# Reshaping a minibinder against YqxD

The starting design is a 65-residue helical minibinder that lays its second and third helices against a mostly helical site on the UPF0178 protein YqxD from Marinococcus, possibly a single domain of it. Every structure and every effect on binding here is computed, not measured.

Target: MTKKEPTVYVDADACPHKETIDTWGADKNMAIVFVASSAHASNKMYEAETVMVENEPEAADMYIWNHVSAGDLVIADDHGLAAIALEKGASVLSFRGKRWKKGDEEWLLAGRYAGVLAKQGKQRVKGPKAISPEERQRFFEGLKVFETGDSASKW

Starting design: SVEGMTEEEAIEELMRQIERLPPEAQRFFRRLVRRLRRFGAINKETYEIVSRLIEKFERGVRRMQ

A model of the two together, with the target as the first chain:
């Protein structure tokens, strides 16, 4: 039995790497779906499919939750979306290049709890920062690891 | 519905499970349940997924303490 080819779902409204993902997908013949709201529609034309969802909070999350399957990749920073995707057997790549796989849900969720404890110790957690060059490289490395396909263990 | 539960009963059960968690974790999971409810997506699959995530989170918190 041949394995089903993976699909890559991208939370496109928030993702800073759309051109990189599109170029990589075209080059590797990867099935990619950018999920975007109508309020953030881009005038850029990508090779990847774009699915438009209603401009409602978390509508993109719901689309991805309904369509993601085991073996797929989700590119997103939202921890709720990430946890659901992992539980369904997909892989997750954060915008900063963090790679998560099935079985990591406990650690992903525990890491959020640790951030809460730091706030209780009155240590302020800064808001999002621009993606560093190192984080961009880590993100691209995640795409390269995922494309090898034959061994999910390399994730 | 899950084993004869209505959507409302499934939501109530998830909320009871969530109350065992620390307050900030409760915010996280209540938001997940609200998303599913908002989109009419409380069903057997999603109930089981969220319930398992709550359990995994509880285990993760215990290990950190």
């Amino acid at each position: 039995m041949t394995k089903k080819e993976p699909t890559v779902y991208v939370d496109a409204d928030a993702c800073p790497h759309k051109e990189t993902i599109d170029t990589w997908g075209a080059d590797k013949n990867m099935a990619i779906v950018f999920v975007a709201s109508s309020a953030h529609a881009s005038n850029k034309m990508y090779e990847a499919e774009t699915v438009m969802v209603e401009n409602e909070p978390e509508a993109a999350d719901m689309y991805i939750w309904n369509h993601v399957s085991a073996g797929d990749l989700v590119i997103a920073d939202d921890h709720g979306l990430a946890a659901i995707a992992l539980e369904k057997g997909a892989s997750v790549l954060s915008f900063r290049g963090k790679r998560w796989k099935k079985g990591d849900e406990e650690w992903l969720l525990a890491g959020r709890y640790a951030g809460v404890l730091a706030k209780q110790g009155k240590q302020r957690v800064k808001g999002p920062k621009a993606i560093s060059p190192e984080e961009r490289q880590r993100f691209f490395e995640g795409l390269k690891v995922f494309e090898t396909g034959d061994s999910a263990s390399k994730w | 519905s899950v084993e004869g539960m209505t959507e409302e009963e499934a939501i109530e059960e998830l909320m009871r499970q969530i109350e065992r968690l620390p307050p900030e974790a409760q915010r996280f999971f209540r938001r997940l349940v609200r998303r599913l409810r908002r989109f009419g997506a409380i069903n057997k699959e999603t109930y089981e997924i969220v319930s398992r995530l709550i359990e995994k989170f509880e285990r993760g918190v215990r290990r950190m303490q």

On the binder's second helix, F28 rests on target G80, L109 and R112, while R31 and R35 face an acidic patch made of target E58, D61 and D78. The third helix brings I49, L53 and F57 against a stretch running from target E87 to Y113. Each round modifies the template, the best design so far.

## 1. Positions 53 and 57

Changing L to R at position 53 and F to L at position 57 moves predicted binding downward. The variant has no reliable placement on the target. In the template both residues touch target L109, so adding a charge and removing a ring may disrupt a shared hydrophobic patch.

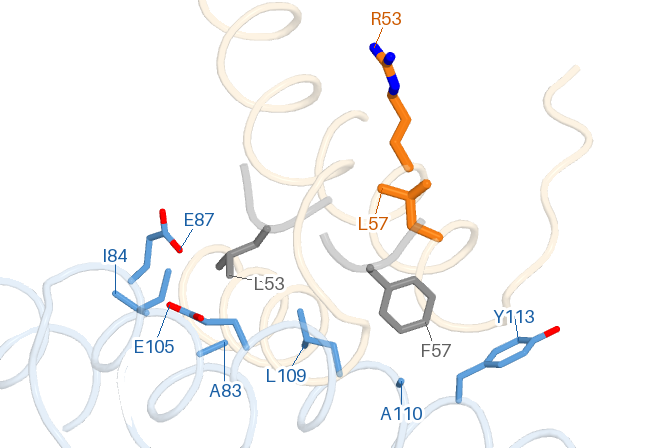
R53 and L57 laid onto the template's pose near target L109 and Y113, with old side chains gray, new ones orange and target residues blue. The close-ups each come from a single predicted structure, whose polar contacts are dashed; some don't hold up in repeat predictions, and the text doesn't count them.

## 2. Positions 28 and 49

With F to Q at position 28 and I to Y at position 49, the modelled complex seems more loosely bound. Again the docking is uncertain. Either the loss of F28's ring or extra bulk against target E87 and K88 could be responsible.

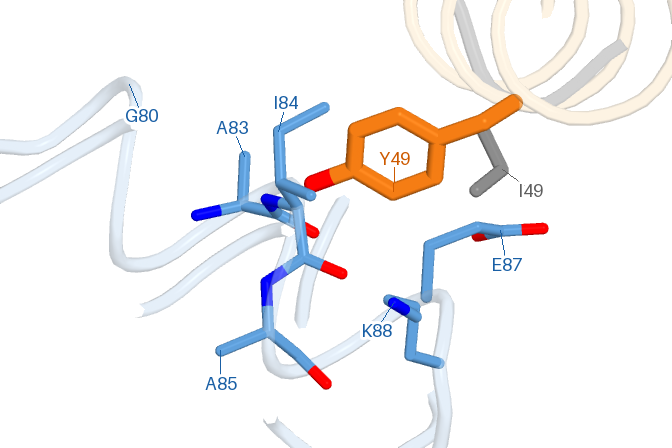
Y49 laid onto the template's pose near target I84, E87 and K88.

## 3. Positions 49 and 53

The binder carrying I to V at position 49 and L to Y at position 53 shows a predicted loss of affinity. No dependable pose emerges. Tyrosine may fit poorly among target A83, E105 and L109, though the shorter valine could also contribute.

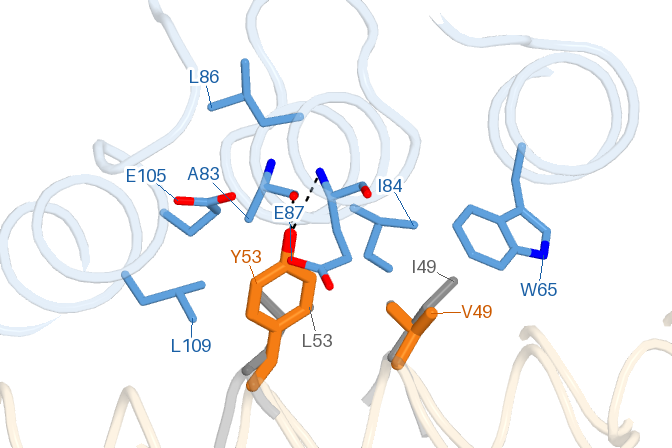
Y53 and V49 near target A83, I84 and E87.

## 4. Positions 29 and 60

Here F to Y at position 29 and G to Y at position 60 keep predicted binding about steady. Both originals only graze the target. Y29 now packs on target L109, and Y60 on E106, W107 and A110, but binder L53 loses L109, perhaps offsetting the gains.

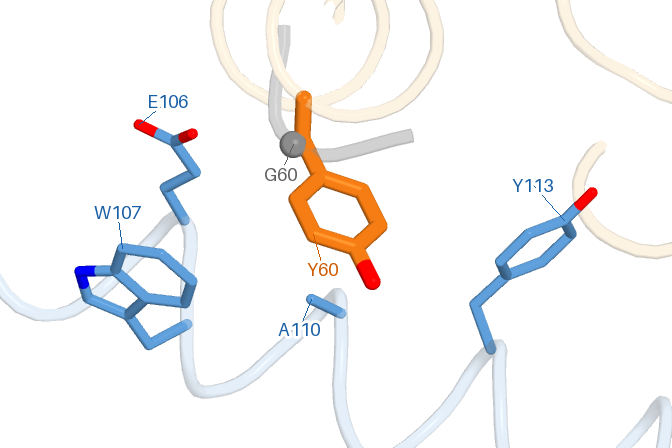
Y60 beside target E106, W107 and A110.

## 5. Position 57

Versus the template, F to Y at position 57 is predicted to bind about equally well. Either ring lies against target L109 and Y113, so the hydroxyl appears to add little.

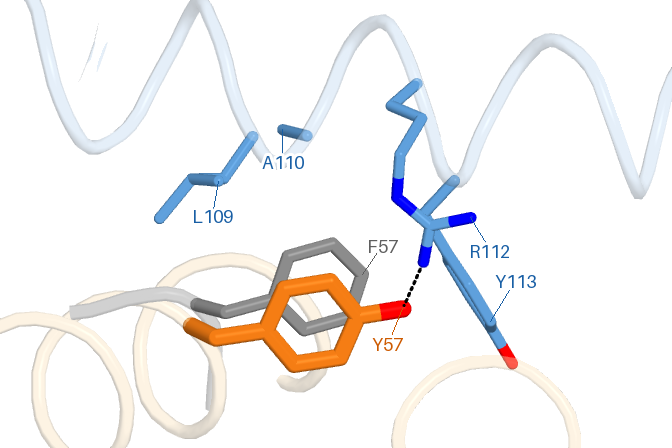
Y57 beside target L109 and Y113.

## 6. Position 60

After G to A at position 60, computed binding moves sharply upward. Where glycine only brushed target E106, alanine packs on both E106 and A110. The methyl probably fills a small gap, and alanine also favors a helix more than glycine does. A60 enters the template.

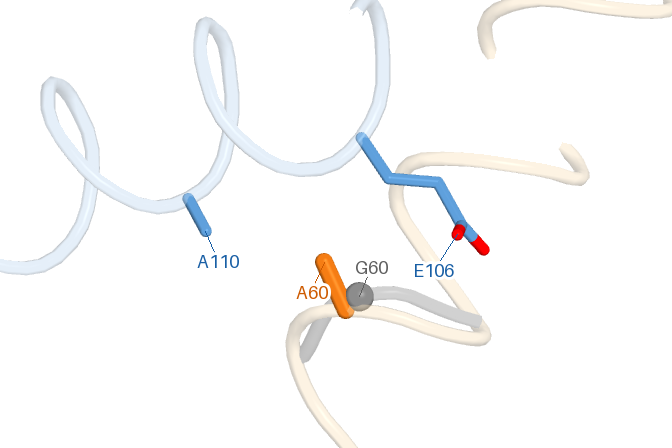
A60 beside target E106 and A110.

## 7. Positions 4 and 39

With G to N at position 4 and F to Y at position 39, the modelled complex seems about as tightly bound. Position 4 makes no lasting contact either way. Y39 hydrogen-bonds to the backbone of target P57 and keeps M62, but gives up E58 and A59, apparently an even trade.

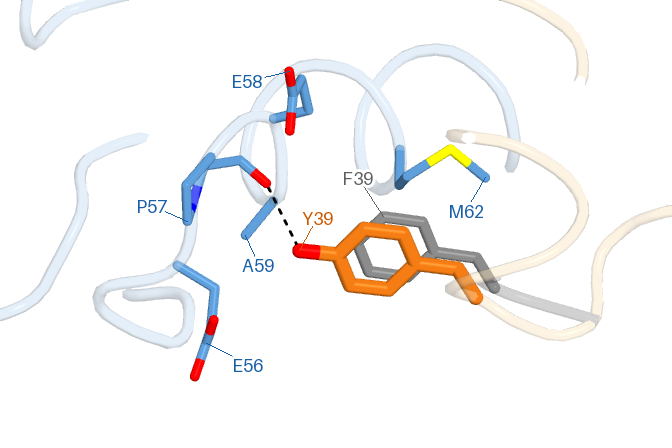
Y39 near target P57, A59 and M62.

## 8. Positions 39 and 57

The binder carrying F to Y at both positions 39 and 57 shows a predicted drop in affinity. This time Y39 holds only target M62, with no hydrogen bond. Y57 adds target R112, but binder F28 loses H79 and L109, and R35 loses D61. Two individually mild-looking changes may together shift the fit.

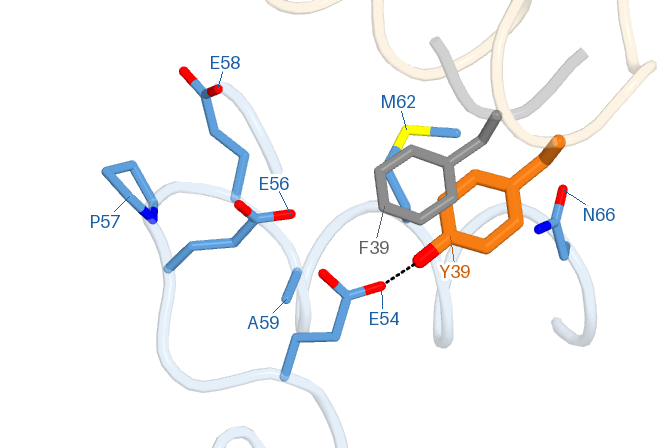
Y39 near target P57, E58 and M62.

## 9. Position 53

Here L to M at position 53 greatly lowers predicted binding. Methionine keeps target E87 but exchanges A83 and E105 for I84, and binder R35 loses its salt bridge to D78. Since methionine is also hydrophobic, leucine's branched shape seems to be what matters.

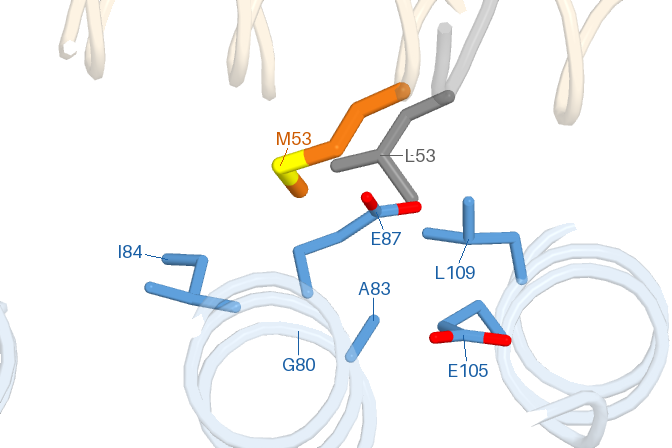
M53 among target A83, I84 and E87.

## 10. Position 64

Versus the template, M to L at position 64 is expected to bind about as well. Leucine keeps target Y113 and lets go of A114, which suggests that this outer contact is dispensable.

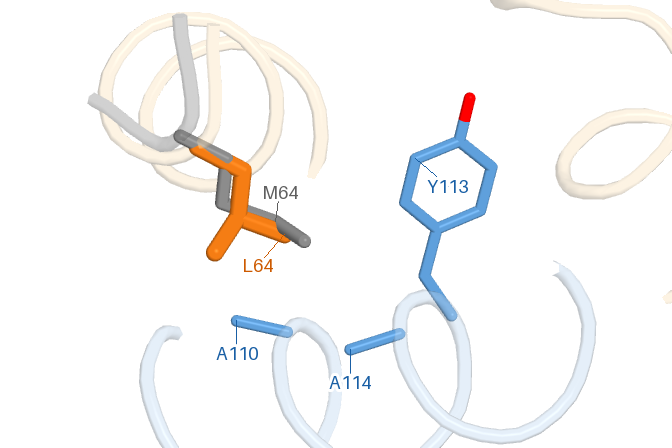
L64 near target Y113 and A114.

## 11. Position 35

After R to L at position 35, modelled binding moves downward. Arginine forms salt bridges with target E58, D61 and D78, whereas leucine merely touches E58 and M62. The likely cost is an acidic cluster left without its main positive partner.

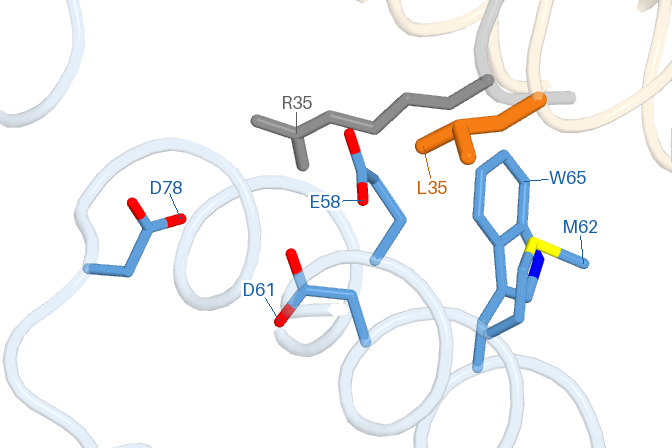
L35 near target E58, D61 and D78.

## 12. Positions 25 and 39

With A to G at position 25 and F to Y at position 39, the modelled complex seems more tightly bound. Position 25 loses contact with target Y113. Y39 bonds to the target's P57 backbone while keeping A59 and M62, and binder R31 gains a salt bridge to D78. Y39 brought no gain in earlier pairings, so glycine may let the helix settle differently. Both substitutions join the template.

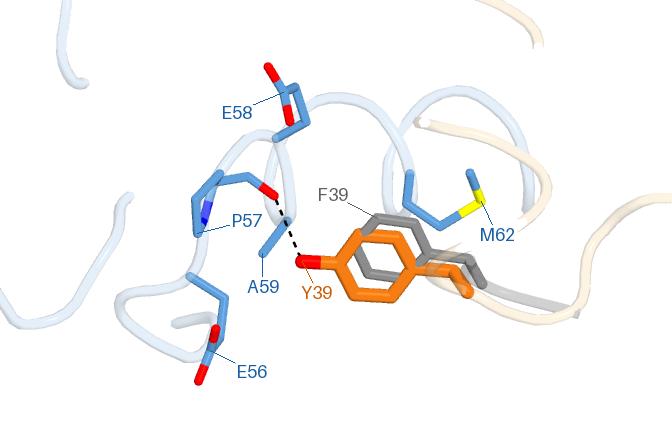
Y39 beside target P57, A59 and M62.

## 13. Positions 19 and 61

The binder carrying E to R at position 19 and V to L at position 61 shows a predicted gain in affinity. Position 19 stays clear of the target, and L61 packs on target Y113 as valine did. Binder R35 regains a salt bridge to E58 lost in the previous round, but the contacts do not show which substitution helps. Both are carried forward.

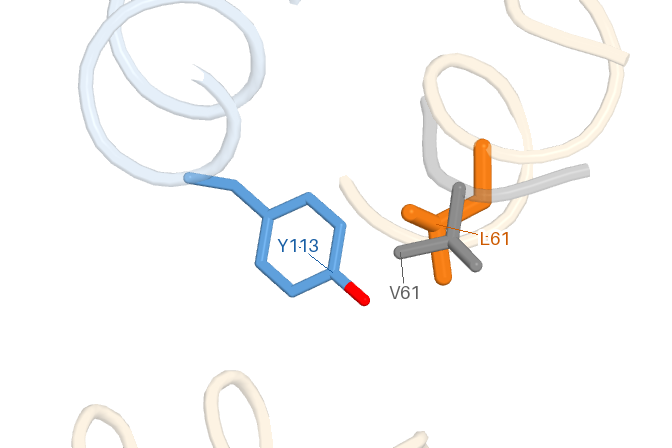
L61 beside target Y113.

## 14. Positions 31 and 39

Here R to A at position 31 and Y to F at position 39 leave predicted binding roughly steady. R31's salt bridges to target E58 and D78 disappear, as does the hydrogen bond to P57. The ring still covers target E58, A59 and M62, and binder R38 switches from E56 to E58, possibly compensating.

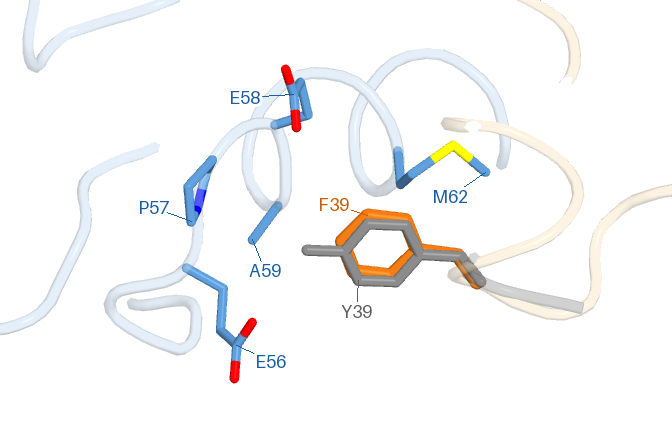
F39 beside target E58, A59 and M62.

## 15. Positions 29 and 63

Versus the template, F to L at position 29 with R to L at position 63 is predicted to bind far worse. F29 packs on target L109 and R63 pairs with E106, whereas neither leucine keeps a stable contact. Either loss could explain the result.

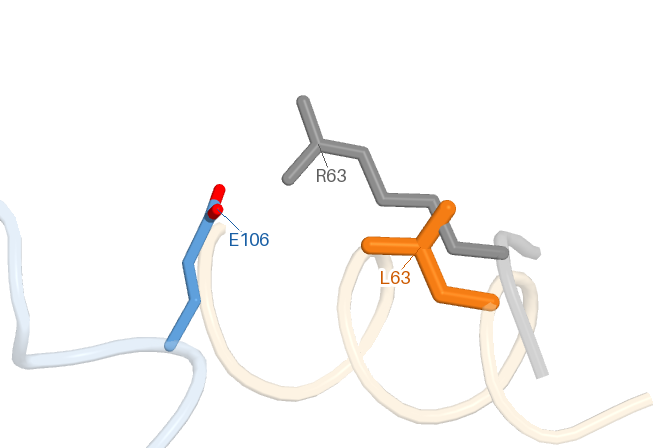
L63 and target E106.

## 16. Position 39

After Y to L at position 39, computed binding moves steeply downward. Leucine keeps target E58 and M62 but loses A59 and the P57 hydrogen bond, while binder R31 and R38 lose salt bridges. Phenylalanine also lacks that hydrogen bond and was tolerated, so the ring is probably the important feature.

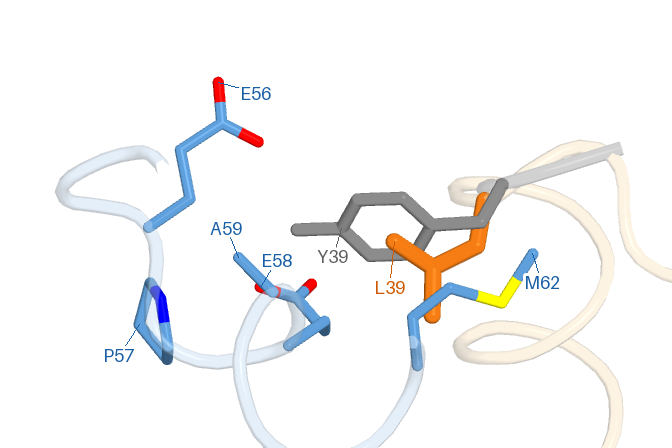
L39 near target E58, A59 and M62.

## 17. Positions 32 and 57

With L to I at position 32 and F to Y at position 57, the modelled complex seems less tightly bound. Position 32 leaves target G80 and I84 for W65, and Y57 keeps L109 but loses Y113. Isoleucine's branching near the backbone may fit poorly, although Y57 could share the blame.

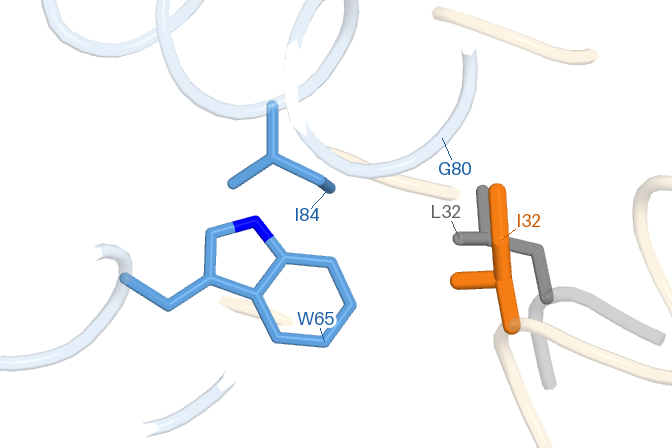
I32 near target W65, G80 and I84.

## What this target wants

The best design comes from round 13 and carries R19, G25, Y39, A60 and L61. Its modelled interface is confident, and it is predicted to bind far better than the start.

Final design: SVEGMTEEEAIEELMRQIRRLPPEGQRFFRRLVRRLRRYGAINKETYEIVSRLIEKFERALRRMQ

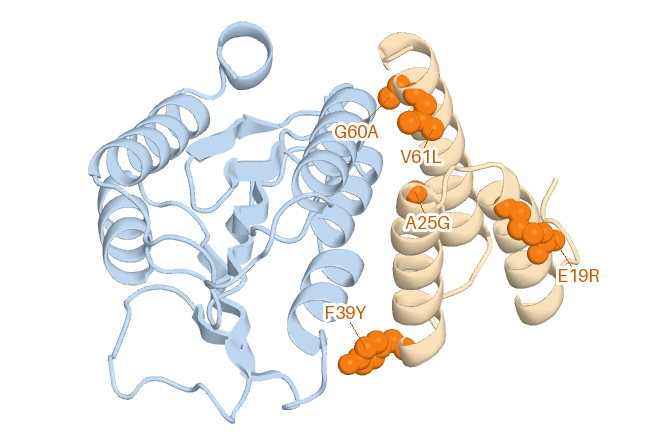
The final complex, with the target pale blue, the binder pale orange and side chains that differ from the start as orange spheres.

The predictions favor a hydrophobic center bordered by positive charge. The clearest preferences are leucine at binder position 53 against target A83 and L109, alanine at 60 against E106 and A110, an aromatic ring at 39 over A59 and M62, and arginine at 35 facing E58, D61 and D78.

Binder F28, F29, L32, I49 and F57 complete the packing, and R63 pairs with target E106. These look worth keeping, though the losses there all come from paired substitutions. Positions 31 and 64 appear more forgiving. The predictions argue against reshaping L53, removing the charge at 35 or the ring at 39, and assuming that a larger side chain with more contacts will bind better.